Student: A methionine on a target helix sits where the nanobody's CDR1 and CDR2 loops meet. The target is a DUF1311 domain-containing protein from Acinetobacter.

Target sequence: MKKQTWTLLCLSLFLSTLSYAETTKLTQAQYDQKMAEYTATVNSTKTVLDAKDNPATATEMKTAFCQRMDAYHQIAALSKANIELSTASVMLMVANRYLDQQEKSLTDAGMNESAFCPTAKALNVEDTK

Starting nanobody: EVQLLESGGGEVQPGGSLRLSCAASGFTIGRYTMSWYRQAPGKQREWVSVIIPFDDTRYAESVKGRFTISRDNAKNTLYLQMSSLRAEDTAVYYCAKKRLNVISVRESLVDYWGQGTLVTVKP

Predicted structure:
């Protein structure tokens, strides 16, 4: 009964969602696929956030910013949980450097990510428990 | 060429109101963090207010509740609505632009400055 319950939980977590990234152990192939997905998300935000003359609205820019931050949070969380895998330590370092720079910049302006991006606040609470 | 042209300064009685404008050219104002700074005679320049590309705003404690930063993206213009003005608000007010993706109130991170417009609150 316990083994059956744990097996079903592990398979569900392993196949279904990234909301439990801290508890998820991946194979190298699965890890590489997730890193490619999150990197694609980061790249998709560049036309909105990094283009001088893109006619994006304030809401579109905020949405893209929060998507980019979430992608980096996911990269950091999965890389930390799978630190033994190839590239994981480098991906963690890159993600943490970007996140730290953005949080320092926002704090300097009297702001914080969780006020703009409630998903990041919820993720941080789960990570600290 | 990037230009920031402030206007709307002048003399006003205590408790009065003024609206400062900063007409921007050479860039799209809504893409960048924009700020107001001020420098009173004999004092260091200080941050007054900021608006970021996400339309969130912040204010120095000394002006909170009395000043409002805003922008009109169609006119490419930044505003500072000042009300309940006090003698200590007397200063040259500067419009400032940060570089792309910089969210900060630090003066050292300003990319371009306007020329300034003088606000004088008479006793």
């Amino acid at each position: 009964m316990k083994k059956q319950t744990w097996t079903l939980l592990c398979l569900s977590l392993f196949l279904s969602t990234l909301s439990y990234a801290e508890t998820t152990k991946l194979t190298q192939a699965q890890y590489d696929q997730k890193m490619a997905e999150y990197t694609a998300t980061v790249n998709s935000t560049k036309t909105v956030l990094d283009a001088k003359d893109n006619p994006a609205t304030a809401t579109e820019m905020k949405t893209a910013f929060c998507q980019r931050m979430d992608a980096y949070h996911q990269i950091a969380a999965l890389s930390k949980a799978n630190i033994e895998l190839s590239t994981a330590s480098v991906m963690l370092m890159v993600a943490n450097r970007y996140l730290d720079q953005q949080e320092k910049s926002l704090t300097d302006a009297g702001m914080n990510e969780s006020a703009f991006c409630p998903t990041a606040k919820a993720l941080n609470v789960e990570d600290t428990k | 060429e990037v230009q920031l042209l402030e206007s709307g300064g002048g003399e006003v009685q205590p408790g009065g109101s003024l609206r400062l404008s900063c007409a921007a050219s050479g860039f799209t104002i809504g893409r960048y963090t924009m700020s107001w700074y001020r420098q009173a005679p004999g004092k260091q320049r200080e941050w007054v207010s900021v608006i970021i590309p996400f339309d969130d705003t912040r204010y120095a404690e000394s002006v909170k509740g009395r000043f409002t930063i805003s922008r009109d993206n169609a006119k490419n213009t930044l505003y500072l609505q000042m009300s309940s003005l006090r003698a200590e608000d007397t200063a040259v007010y500067y419009c400032a632009k940060k570089r792309l993706n910089v969210i900060s109130v630090r003066e050292s991170l300003v990319d371009y400055w306007g020329q300034g417009t003088l606000v004088t609150v008479k006793p």

What surrounds that methionine?

Tutor: It is target M61, touched by binder R31, P53 and F54, numbering sequentially along each chain. CDR2 also covers target M111 and F116, while CDR3 reaches target L49, D50 and the helix around S105. All structures and binding effects here come from computation, not measurement.

Student: The first trial makes F54D, D55A, R58K and N101I. What do the original residues touch?

Tutor: F54 lies against target M61, K62, F65 and F116, and D55 against target A58. R58 hydrogen-bonds to target G110, and N101 to target L49 and D50. Computed binding goes down sharply, with no reliable pose. Putting a charge in a largely hydrophobic patch is one plausible cause.

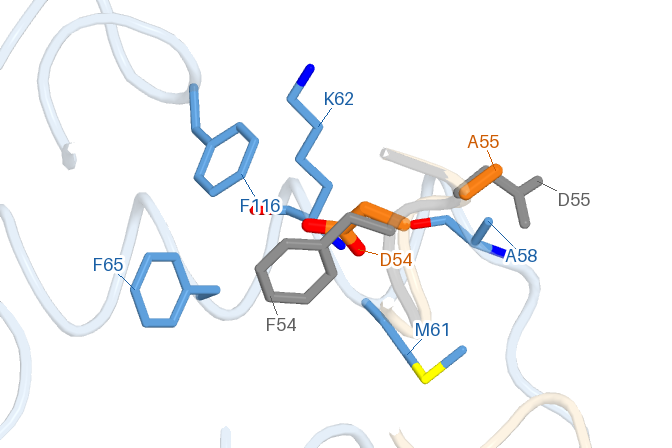
F54D and D55A overlaid on the earlier pose, with old side chains gray, new ones orange, and target A58, M61, K62, F65 and F116 blue. Only one of the repeated predictions is pictured each time, with dashes for its possible hydrogen bonds; the text follows the consensus of the predictions, so the two can differ.

Student: What about P53Y and R58G? P53 touches target M61, and R58 contacts target G110 and M111.

Tutor: Predicted affinity is higher, so this becomes the parent sequence, the base for further swaps. Y53 spans target L49 and M61, probably covering more hydrophobic surface, while G58 only grazes the target. Binder W47 now meets target A109, and binder D56 forms a salt bridge with target K62, though some other contacts disappear. Neither swap can take sole credit.

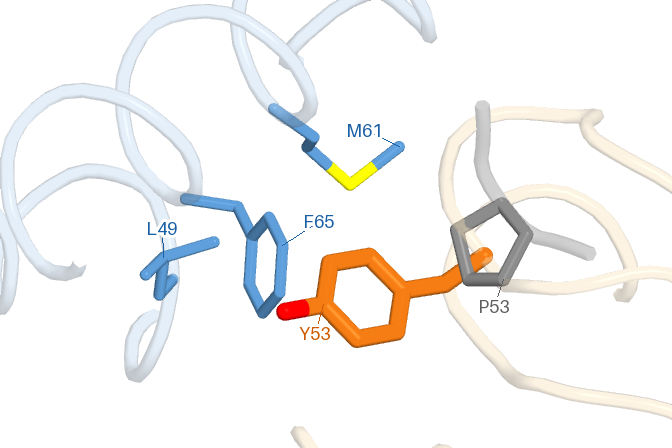
P53Y with target L49, M61 and F65.

Student: And Y32W, D56A, G58V and N101T? Y32 brushes target K52, D56 holds that salt bridge, G58 skims target M111, and N101 bonds to target L49 and D50.

Tutor: This variant is far less likely to bind, by the model. It has no dependable pose, so blaming the removed salt bridge is only a guess.

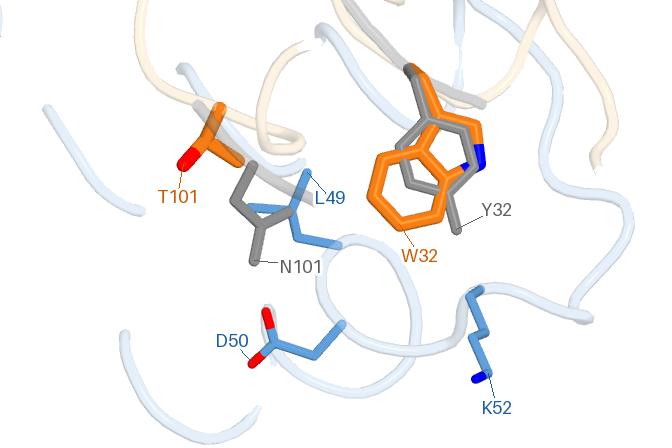
N101T and Y32W overlaid on the parent pose, with target L49, D50 and K52.

Student: How do I29F and I52L fare? I29 has no lasting target contact, and I52 rests on target M111.

Tutor: They are predicted to stabilize the complex, and both join the parent sequence. F29 makes no steady contact either, L52 still meets target M111, and binder I103 picks up target Q102. Such similar contacts don't explain the gain.

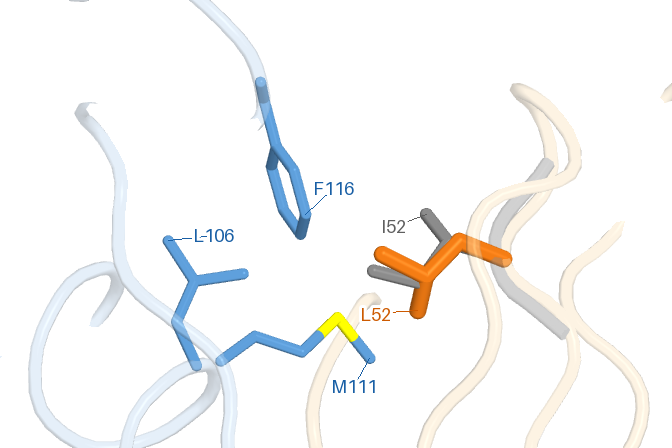
I52L with target L106, M111 and F116.

Student: Next come F54Q and S104Q. F54 occupies the patch around target F65, and S104 just reaches target S105.

Tutor: The pair scores far below the parent sequence. Q54 leaves that patch for target A58 and T59, while Q104 hydrogen-bonds to target Q102. Binder Y53, D55 and L100 all lose contacts. New polar bonds apparently cannot replace the aromatic packing.

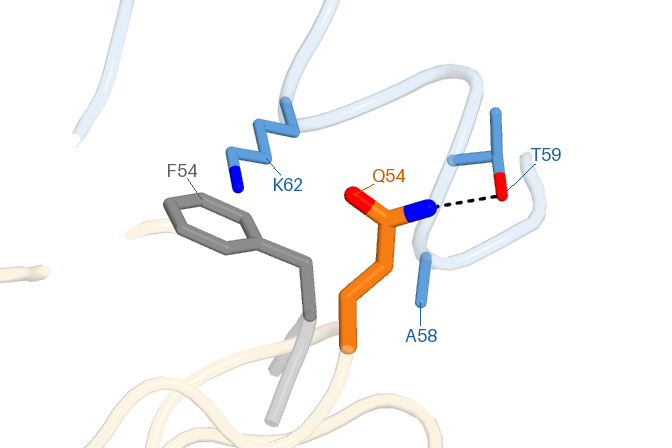
F54Q with target A58, T59 and K62, the old binder overlaid on the new pose.

Student: What of V50L and Y53L? V50 grazes target A109 and M111, and Y53 covers target L49 and M61.

Tutor: Predicted affinity is much lower, and no trustworthy pose emerges. Leucine might fit less well than the ring at binder position 53, or crowd position 50.

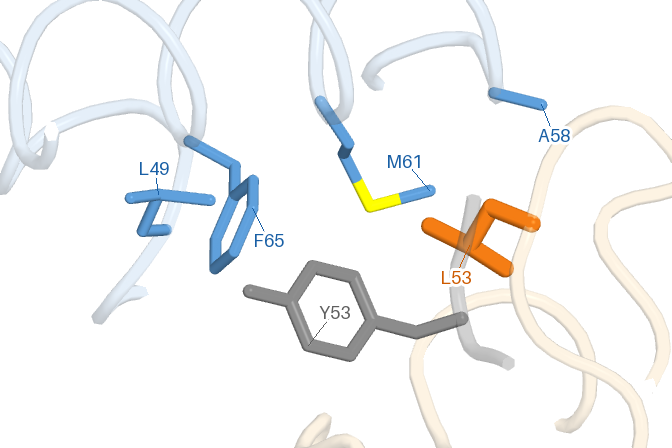
Y53L overlaid on the parent pose, with target L49, A58, M61 and F65.

Student: Then R31F, Y53W, D55F and N101M? R31 hydrogen-bonds to the target backbone at V48 and A51, and the others contact target L49, D50, A58 and M61.

Tutor: Computed binding falls steeply, leaving the pose uncertain. Phenylalanine cannot donate arginine's hydrogen bonds, which may matter, as may the added bulk in CDR2.

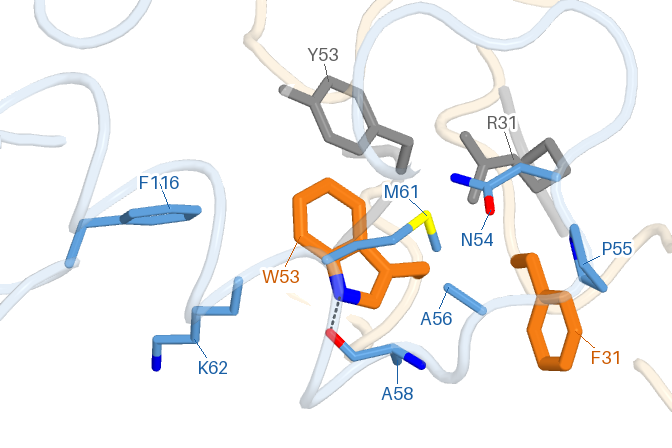
R31F and Y53W with target N54, A56, A58 and M61.

Student: What happens with G58Y and Y59I? Both old residues lightly touch target A109, and G58 also skims target M111.

Tutor: They are predicted to destabilize the complex greatly. Y58 settles against target M111 and F116, but I59 has no steady contact, and binder I103 loses target Q102 and S105. Binder R106 gains a salt bridge to target D108 while nearing the like-charged target K104. The extra bulk may shift how CDR3 sits.

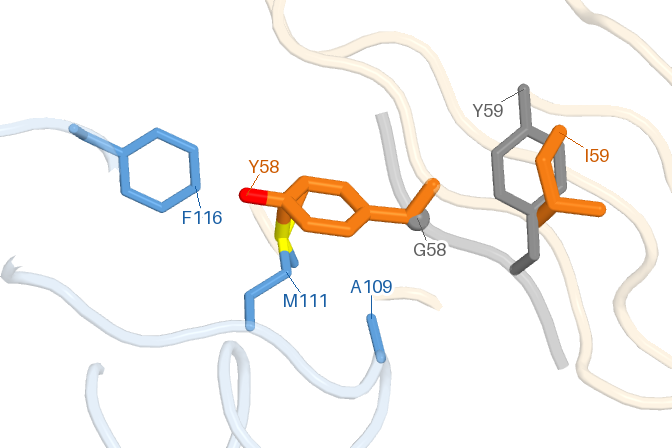
G58Y and Y59I with target A109, M111 and F116.

Student: And R31I with Y53I, replacing the arginine on the target backbone and the ring over target L49 and M61?

Tutor: By the model, this one is much less likely to bind, and it cannot be placed reliably. Isoleucine offers neither side-chain hydrogen bonds nor a flat ring, so either loss could contribute.

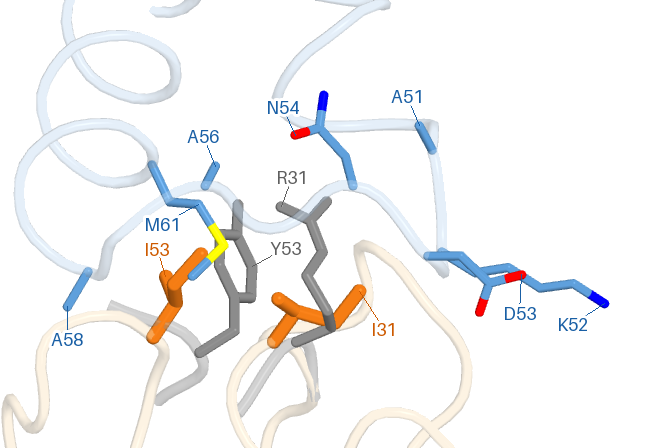
R31I and Y53I overlaid on the parent pose, with target A51, N54, A58 and M61.

Student: How about D56Y, N101Y, I103L and V105G? D56 pairs with target K62, and N101 with target L49 and D50. I103 lies against target F65, Q102, S105 and L106, and V105 against target D108 and A109.

Tutor: The variant scores far below the parent sequence. Without a credible pose the cause stays open, though disturbed packing along the target helix is a candidate.

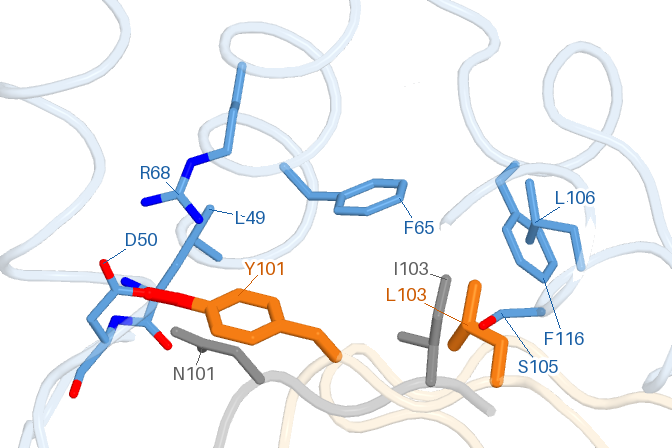
N101Y and I103L with target L49, D50, F65, S105 and L106.

Student: What do T28R and S104L do? T28 hydrogen-bonds to target D53, and S104 brushes target S105.

Tutor: Computed binding goes down a long way, and the pose is unresolved. Arginine beside an aspartate sounds attractive, but the short threonine may suit the spacing better. The trial doesn't separate that from S104L.

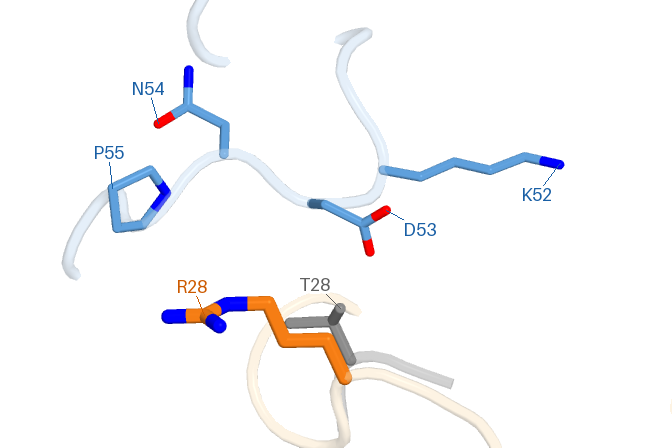
T28R with target K52, D53, N54 and P55.

Student: Now K98N, N101G, V102S and L109A. Of these binder residues, only N101 steadily contacts the target, at L49 and D50.

Tutor: Computed binding goes up, and all four enter the parent sequence. None of the new residues holds a steady target contact, so the asparagine's hydrogen bonds are dispensable here. Binder R106 gains a salt bridge with target D108, although it also approaches target K104. Smaller side chains may let CDR3 settle differently.

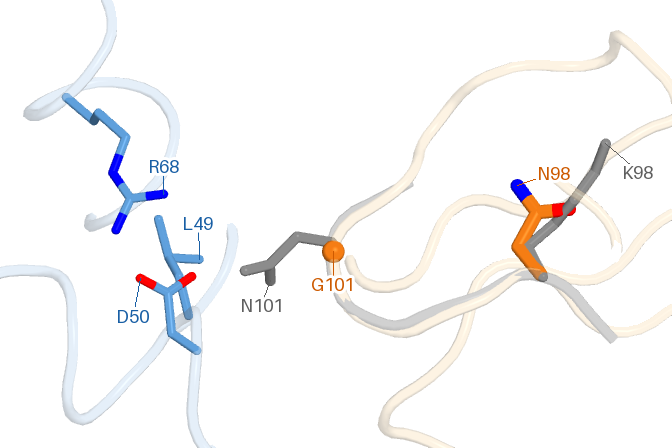
N101G and K98N with target L49, D50 and R68.

Student: What about Y53V, F54W, D56Y and S104L? The first three positions cover target L49, M61, K62, F65 and F116, while S104 skims target S105.

Tutor: Predicted affinity is lower. W54 keeps the phenylalanine's partners, but V53 touches target A58 and M61 without reaching L49. Y56 trades the salt bridge for a backbone hydrogen bond to target A115, and L104 lies along target Q101, Q102 and S105. The added contacts seemingly fail to repay those lost.

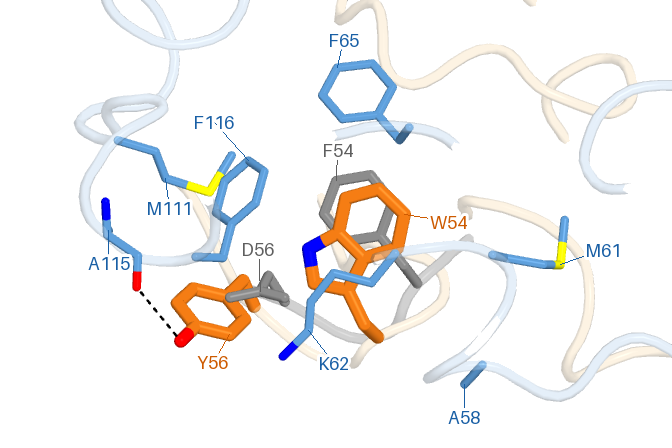
F54W and D56Y with target M61, K62, F65, A115 and F116.

Student: And Y59L with L100K? Y59 grazes target A109, and L100 rests on target D50 and K52.

Tutor: This pair scores below the parent sequence. L59 still grazes target A109, K100 keeps only target D50, and binder R106 loses its salt bridge. Lysine may be unwelcome beside the positive target K52.

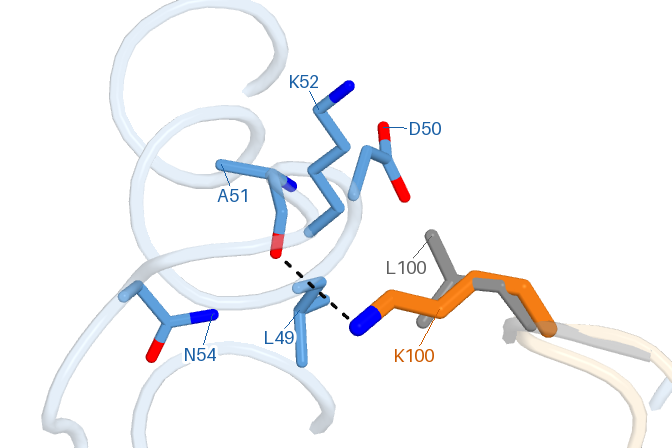
L100K with target L49, D50, A51 and K52.

Student: How do R31L and G58T turn out? R31 now bonds to the target backbone at V48, A51 and N54 and leans on target M61. G58 still skims target A109 and M111.

Tutor: They are predicted to destabilize the complex severely, with no reliable pose. Every trial replacing R31 fares similarly, suggesting its hydrogen bonds matter, though it is never swapped alone.

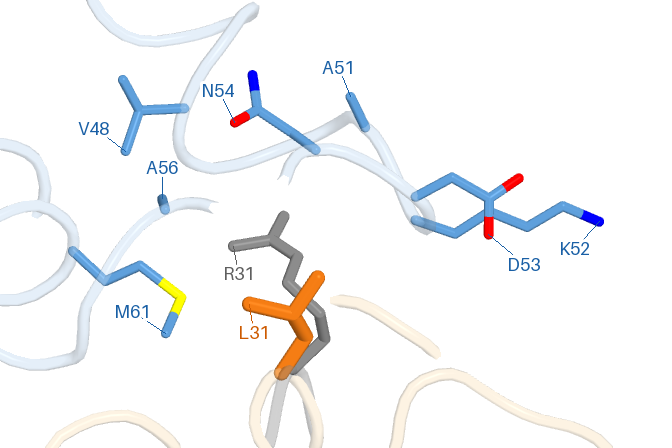
R31L overlaid on the parent pose, with target V48, A51, N54 and M61.

Student: What of L100N and R106L? L100 sits against target D50 and K52, and R106 pairs with target D108 near target K104.

Tutor: The variant is less likely to bind, by the model. N100 hydrogen-bonds to the backbone of target D50 and still touches target K52, but L106 hardly reaches target D108. Losing the salt bridge may outweigh relief from the nearby like charge.

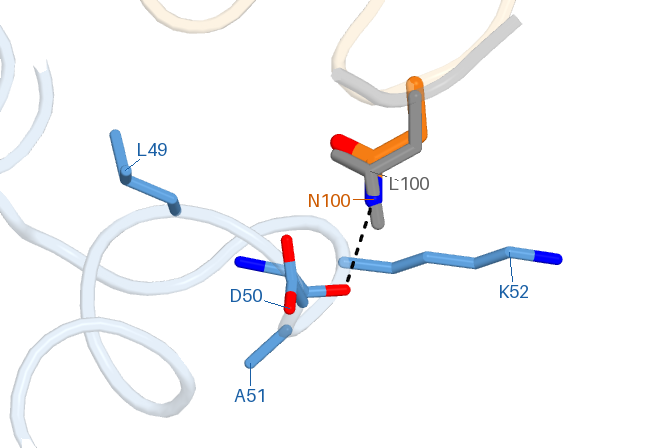
L100N with target L49, D50, A51 and K52.

Student: Which design comes out best overall?

Tutor: The one carrying I29F, I52L, P53Y, R58G, K98N, N101G, V102S and L109A. Its predicted affinity is far higher than the starting nanobody's, and its interface is modelled with confidence.

Final sequence: EVQLLESGGGEVQPGGSLRLSCAASGFTFGRYTMSWYRQAPGKQREWVSVILYFDDTGYAESVKGRFTISRDNAKNTLYLQMSSLRAEDTAVYYCAKNRLGSISVRESAVDYWGQGTLVTVKP

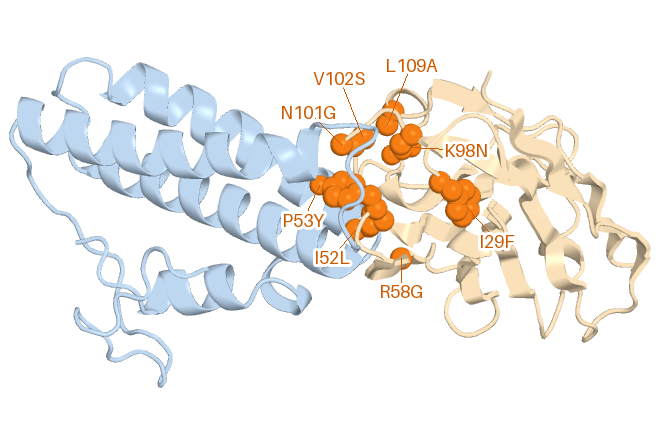
The whole final complex, with the target pale blue, the binder pale orange, and side chains that differ from the start as orange spheres.

Student: So what does this target want from a binder?

Tutor: The predictions favor aromatic rings at binder positions 53 and 54: tyrosine over target L49 and M61, and phenylalanine against target M61, K62, F65 and F116. Around them, they favor binder R31 bonding to the target backbone, T28 meeting target D53, and salt bridges from binder D56 and R106 to target K62 and D108. Binder L52, L100, I103 and V105 supply nonpolar packing, and glycine suits positions 58 and 101.

Because the swaps come in groups, each preference is an inference. Still, the predictions argue against polar replacements for binder F54, aliphatic ones for Y53, hydrophobic ones for R31, bulk at position 58, and giving up either salt bridge.